Our target is the archaeal large ribosomal subunit protein uL24.

Target sequence: MVTSSQPRKQRKYRYNAPLHIKSKFMTANLSEDLKKKYSKRSARVIVGDVVKIMRGDHAGTEGKVREVDVKREHVTVEGVSVAKADGKEEARPIHPSNLMITKLNLEDEKRVASLERK

Starting nanobody, numbered sequentially along the chain: EVQLVESGGGLVQTGGSLRLSCTASGSISNFEVMGWYRQVPGTQYELVAGIDDDGDTGYEDSVKGRFTISRDNAKNTLYLQMNSLKPEDTGMYYCAGVDSYTLARSWGQGTQVTVSS

Nothing here comes from the lab: every structure and every effect is a computed prediction.

## Mutant 1

We begin with p.Asp52Ser and p.Arg105Pro. In the binder's CDR2, Asp52 hydrogen-bonds to target His20, touches Ile21 and salt-bridges Lys24. In CDR3, Arg105 lies against target Phe25 and hydrogen-bonds to its backbone.

With these swaps, the modelled complex seems just as tightly bound. Both new residues merely graze the target, so the old bonds may be dispensable here. We keep the starting sequence as our working design.

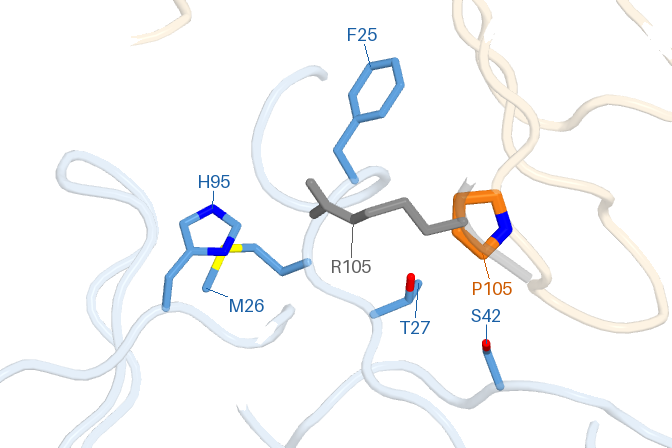
The p.Arg105Pro swap near target Phe25, Thr27 and Ser42, with the old side chain gray, the new one orange and target residues blue. Here and below, any dashes link polar atoms that lie close in one sampled model; the text follows the consensus of the predictions, so the two can differ.

## Mutant 2

Next, p.Asp56Glu lengthens a CDR2 residue that rests against target His20.

The complex is predicted to hold as before. Glutamate only brushes His20 and Ile21, and binder Asp52 loses its His20 bond. A longer acid apparently offers nothing, so we leave it.

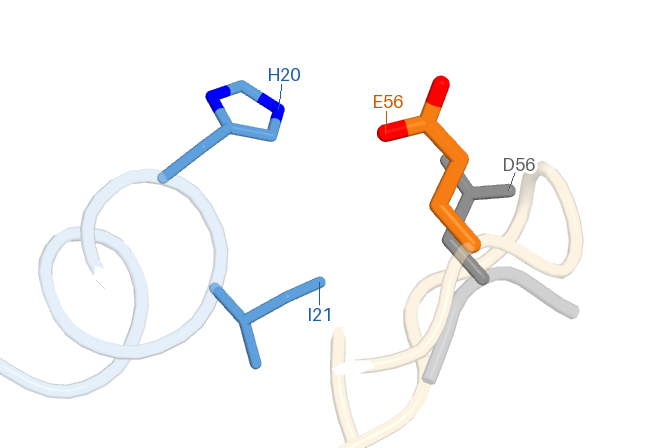
The p.Asp56Glu swap beside target His20 and Ile21.

## Mutant 3

Now take p.Leu103Gly and p.Ala104Val in CDR3. Leu103 touches target Ser42 and Ala43, with a backbone hydrogen bond to Ser42, while Ala104 meets target Arg41.

The predicted verdict is an impaired binder, which we discard. Its placement is uncertain, but losing leucine's packing or crowding position 104 could unsettle the loop.

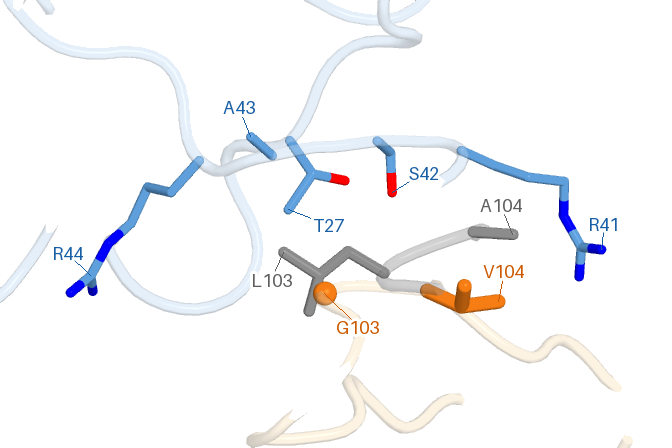
The p.Leu103Gly and p.Ala104Val swaps near target Arg41, Ser42 and Ala43.

## Mutant 4

Here we have p.Asp56Ile and p.Gly97Ala. Asp56 leans on target His20, and CDR3's Gly97 skims target Phe25.

The predicted effect on binding is positive, and this becomes the working design. Ile56 only grazes His20 and Ile21, and Ala97 still skims Phe25, so contacts don't explain the gain. Shedding a charge or stiffening CDR3 might.

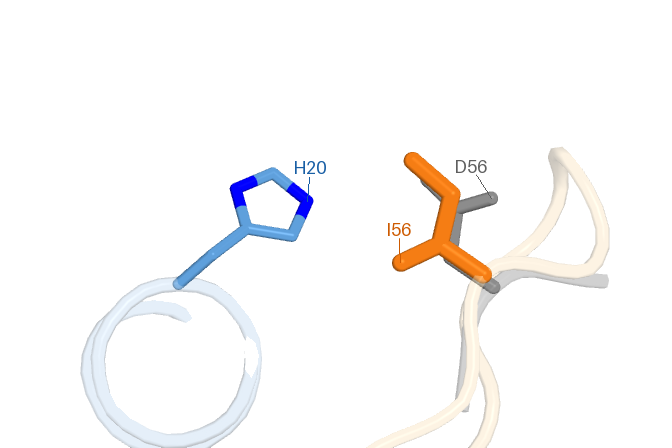
The p.Asp56Ile swap beside target His20.

## Mutant 5

Consider p.Val33Phe and p.Ala104Leu. CDR1's Val33 nestles against target Ile21, Lys24 and Phe25, and Ala104 meets target Arg41.

With this pair, the modelled complex seems far more loosely bound, and no reliable arrangement emerges. Either larger side chain may overfill a snug site. We drop both.

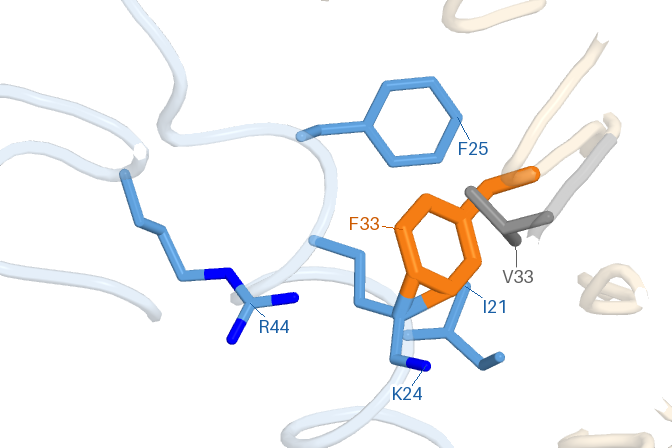
The p.Val33Phe swap among target Ile21, Lys24 and Phe25.

## Mutant 6

The swaps p.Gly50Asp and p.Ala96Phe replace small residues in CDR2 and CDR3 that lightly touch target Ile21 and Phe25, respectively.

Owing to them, the predicted complex weakens sharply, so neither stays. The binder can't be placed with confidence. A charge beside isoleucine, or a ring where a methyl sat, could plausibly spoil the fit.

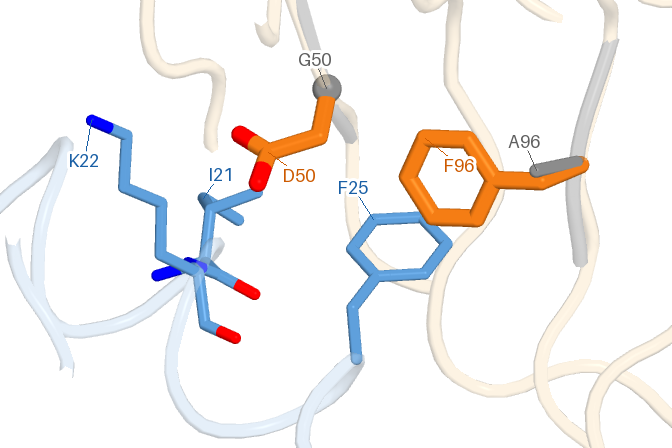
The p.Gly50Asp and p.Ala96Phe swaps, overlaid on the earlier design's pose, near target Ile21, Lys22 and Phe25.

## Mutant 7

We turn to p.Ile51Thr and p.Ala104Gly. CDR2's Ile51 just reaches target Ile21, and Ala104 sits against target Arg41.

Our predicted verdict is an improved binder, the new working design. Thr51 still grazes Ile21, Gly104 brushes Arg41 and Ser42, and framework Leu47 gains contact with target Ile21. Glycine may let CDR3 settle better, though we can't separate the swaps.

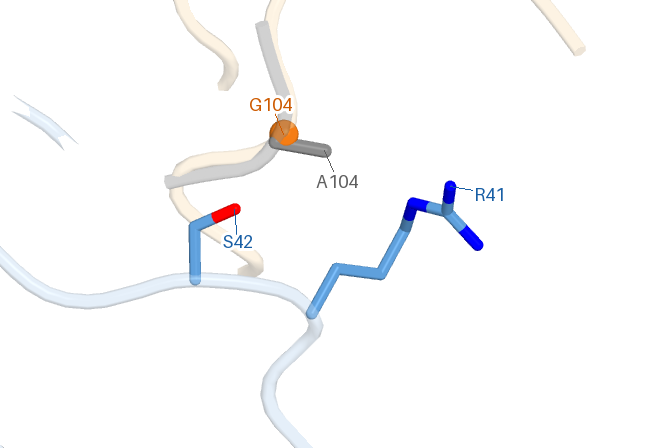
The p.Ala104Gly swap beside target Arg41 and Ser42.

## Mutant 8

Next come p.Tyr101Met and p.Arg105Leu in CDR3. Tyr101 touches target Lys118, and its backbone hydrogen-bonds to Lys40. Arg105 now bonds to the backbone of target Phe25 and Thr27.

The computed effect on binding is negative, and we move on. Met101 keeps both contacts, while Leu105 simply rests on Phe25. Its side chain cannot donate hydrogen bonds, which may be the cost.

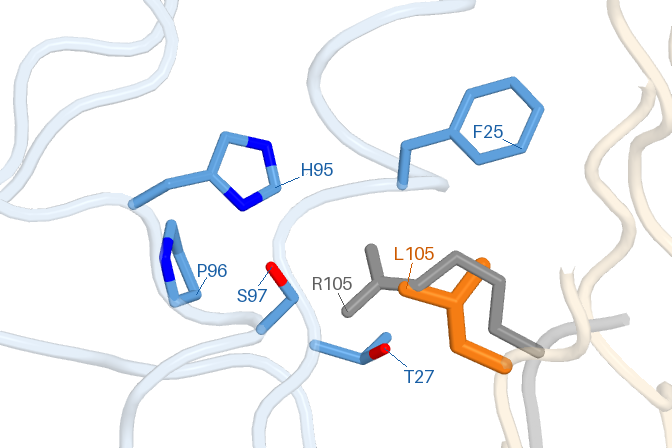
The p.Arg105Leu swap near target Phe25, Thr27 and Ser97.

## Mutant 9

At the same positions, p.Tyr101Trp and p.Arg105His replace the tyrosine by target Lys40 and Lys118 and the arginine bonded to Phe25 and Thr27.

With these, the modelled complex seems much more loosely bound, and we reject them. Trp101 adds target Arg117, but His105 only lies against Phe25. Binder Leu47 and Ala96 lose packing and Thr102 loses a backbone bond to target Arg41, suggesting a shifted interface.

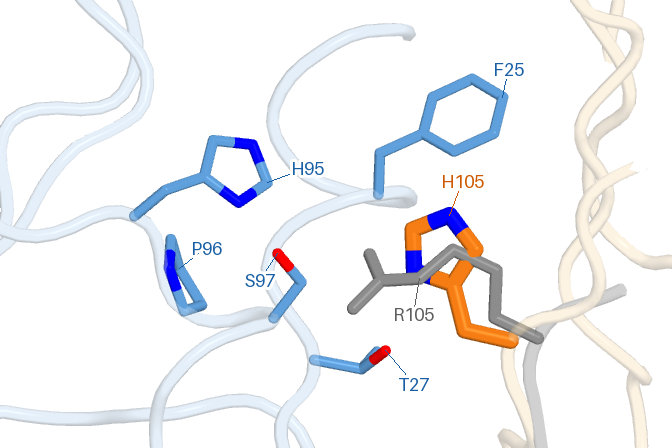
The p.Arg105His swap near target Phe25, Thr27 and His95.

## Mutant 10

Now for p.Met34Val and p.Gly58Asn. CDR1's Met34 skims target Phe25, and CDR2's Gly58 skims target Ala17, Pro18 and Ile21.

Owing to this pair, the predicted complex weakens, so the working design stands. Val34 changes little, and Asn58 presses against Pro18 and Ile21. Binder Arg105 gains a bond to target Thr27, but Leu47 and Ala96 lose their packing. Perhaps asparagine props the surfaces apart.

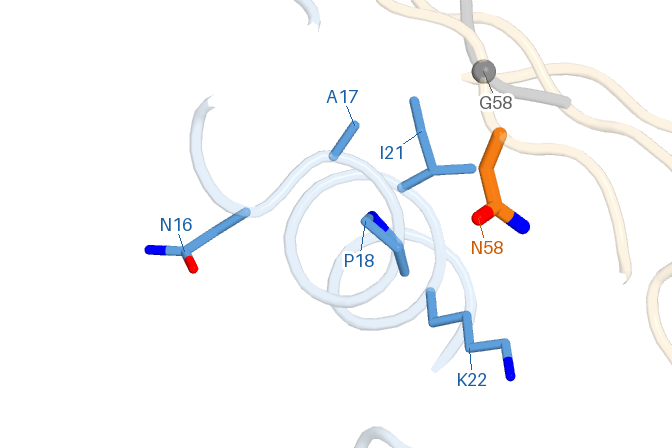
The p.Gly58Asn swap near target Ala17, Pro18 and Ile21.

## Mutant 11

Take p.Thr57Asn and p.Tyr101Phe. CDR2's Thr57 grazes target Ile21, while Tyr101 engages target Lys40 and Lys118.

The predicted verdict is an equivalent binder, which we don't adopt. Asn57 brushes target Ala17, and Phe101 preserves both contacts, so the tyrosine hydroxyl looks unnecessary.

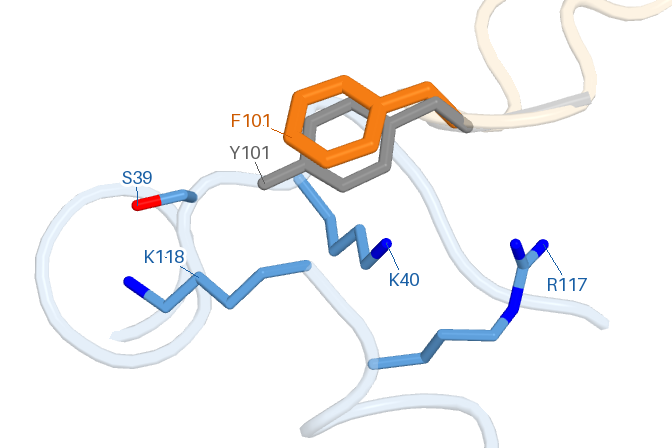
The p.Tyr101Phe swap beside target Lys40 and Lys118.

## Mutant 12

Here p.Tyr101Met joins p.Arg105Phe. Again, Tyr101 meets target Lys40 and Lys118, and Arg105 bonds to the backbone of Phe25 and Thr27.

The predicted effect on binding is strongly negative, so both go. Phe105 contacts target Phe25, His95 and Ser97, but Met101 scarcely reaches Lys40 and binder Leu47 loses target Ile21. Only position 105 differs from mutant 8, so the ring seems more disruptive than leucine.

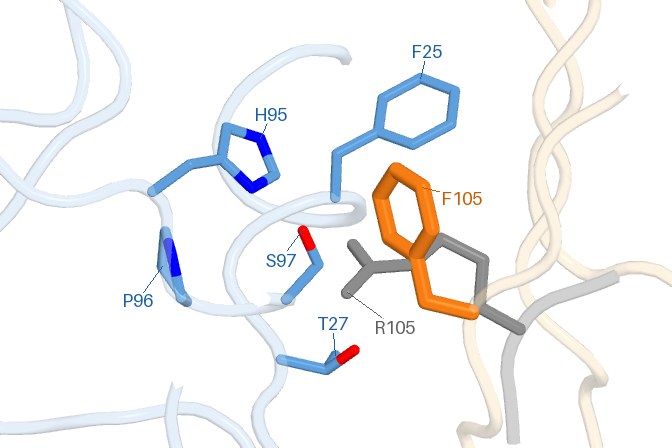
The p.Arg105Phe swap among target Phe25, His95 and Ser97.

## Mutant 13

The single swap p.Asp52Thr replaces the aspartate that bonds to target His20, touches Ile21 and salt-bridges Lys24.

With it, the modelled complex seems more tightly bound, and it joins the working design. Thr52 rests against Lys24, whose salt bridge passes from binder Asp53 to binder Glu32. Removing one of several neighboring acids may let the lysine find a better partner.

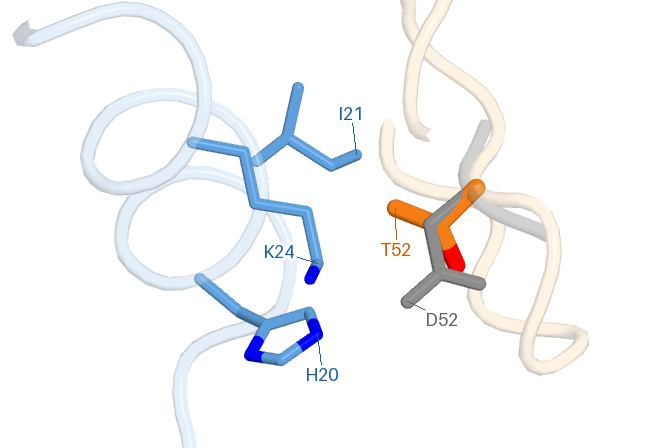
The p.Asp52Thr swap near target His20, Ile21 and Lys24.

## Mutant 14

Next are p.Glu32Gln and p.Ala96Val. CDR1's Glu32 salt-bridges target Lys24 and Arg44, and Ala96 sits against target Phe25.

Owing to these swaps, the predicted complex weakens, and we decline them. Gln32 touches Lys24 and bonds to its backbone, but both salt bridges vanish. Val96 still meets Phe25. The lost charge is a plausible cause, though valine's bulk could contribute.

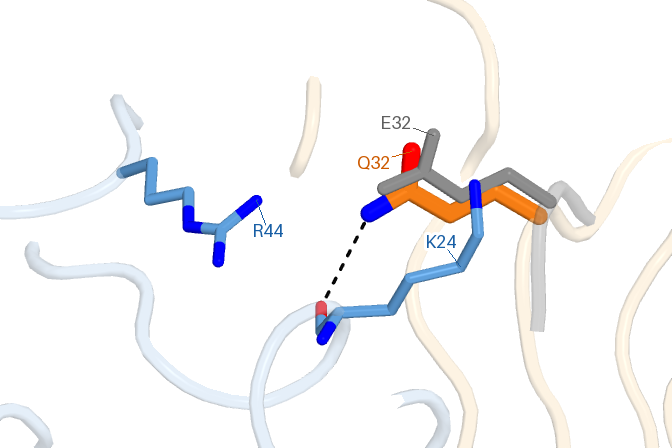
The p.Glu32Gln swap near target Lys24 and Arg44.

## Mutant 15

In CDR2, we examine p.Gly58Leu and p.Tyr59Ser. Gly58 brushes target Ala17 and Ile21, and Tyr59 brushes target Pro18.

The predicted verdict is a badly impaired binder, which we set aside. Leu58 presses against Pro18 and Ile21, while Ser59 makes no lasting contact. Binder Thr52 gains target Ile21, but Leu47 loses it and Ile56 loses target His20. As with asparagine, a side chain at 58 may displace its neighbors.

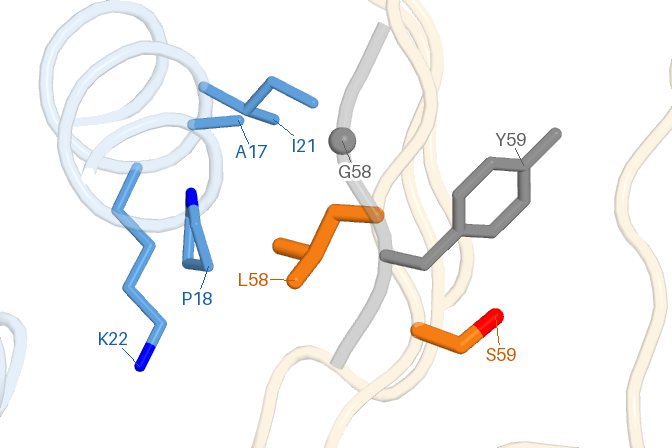
The p.Gly58Leu and p.Tyr59Ser swaps near target Ala17, Pro18 and Ile21.

## Mutant 16

Also in CDR2 are p.Gly50Val and p.Asp54Tyr. Gly50 grazes target Ile21, and Asp54 has no consistent target contact.

The computed effect on binding is severely negative, with no dependable placement, so we keep neither. Both mutants that enlarge Gly50 fare badly, hinting at too little room, although each carries a second swap.

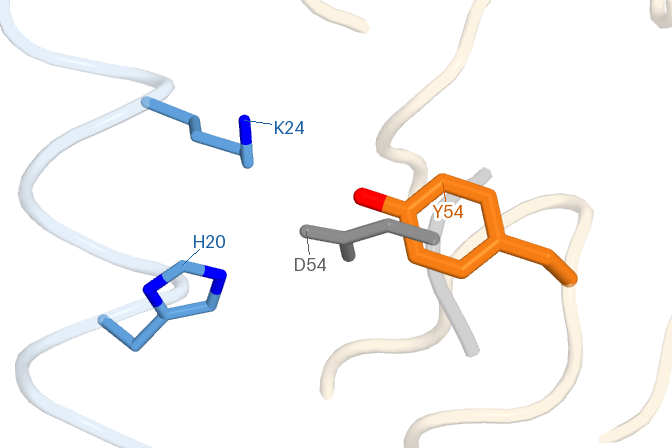
The p.Asp54Tyr swap, overlaid on the earlier design's pose, near target His20 and Lys24.

## Mutant 17

Now consider p.Val33Leu and p.Gly104Trp. Val33 fits against target Lys24 and Phe25, and Gly104 skims target Arg41 and Ser42.

With these swaps, the modelled complex seems far more loosely bound, and its arrangement is unresolved. Crowding at either site would fit what we saw earlier. The working design stays.

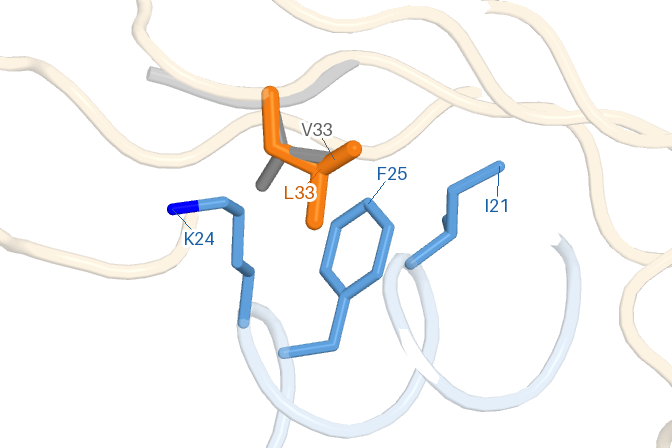
The p.Val33Leu swap, overlaid on the earlier design's pose, near target Ile21, Lys24 and Phe25.

## Mutant 18

We come to p.Tyr59Leu and p.Ala96Val. Tyr59 lightly touches target Pro18, and Ala96 lies against target Phe25.

Owing to this pair, the predicted complex weakens, and we leave it behind. Both contacts persist, so they don't explain the loss. Still, every mutant that enlarges Ala96 falls short.

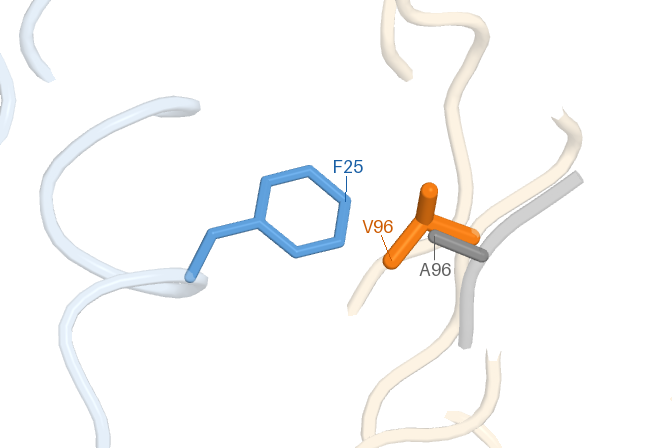
The p.Ala96Val swap beside target Phe25.

## What the target wants

Our best design is mutant 13, carrying p.Ile51Thr, p.Asp52Thr, p.Asp56Ile, p.Gly97Ala and p.Ala104Gly. It is predicted to bind far better than the start, with moderate confidence in the interface.

Final sequence: EVQLVESGGGLVQTGGSLRLSCTASGSISNFEVMGWYRQVPGTQYELVAGTTDDGITGYEDSVKGRFTISRDNAKNTLYLQMNSLKPEDTGMYYCAAVDSYTLGRSWGQGTQVTVSS

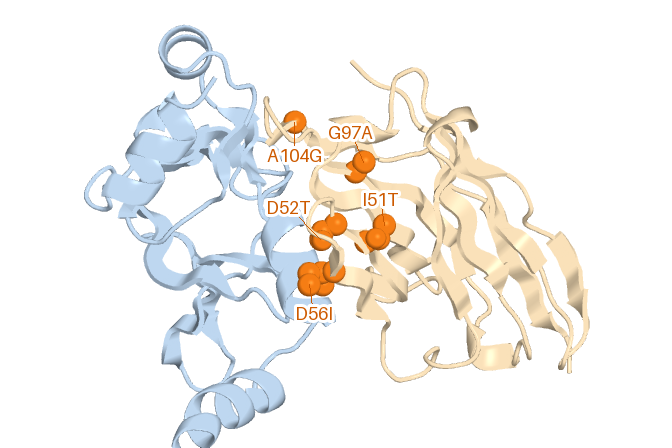
The final complex, with the target pale blue, the binder pale orange and the changed side chains as orange spheres.

The predictions favor a close, nonpolar fit around target Phe25, supplied by binder Val33, Tyr37, Ala96 and Val98, with Tyr37 also bonding to target Glu73. Along the same target helix, they favor binder Leu47 against Ile21, and uncharged Thr52 and Ile56 against Lys24 and His20.

Acids appear useful where they meet basic partners: binder Glu32 with target Lys24 and Arg44, and Glu1 with target Arg41. In CDR3, positions 101 and 102 hold target Lys40 through Ser42 by backbone hydrogen bonds, with tyrosine or phenylalanine suiting 101 and Leu103 resting alongside. Arginine at 105 bonds to target Phe25 and Thr27 and looks preferable to leucine or a ring, though proline was tolerated in one early pair.

Most swaps came in pairs, so individual blame is tentative. Even so, the predictions favor glycine at binder positions 50, 58 and 104, and nothing larger than valine at 33 or alanine at 96.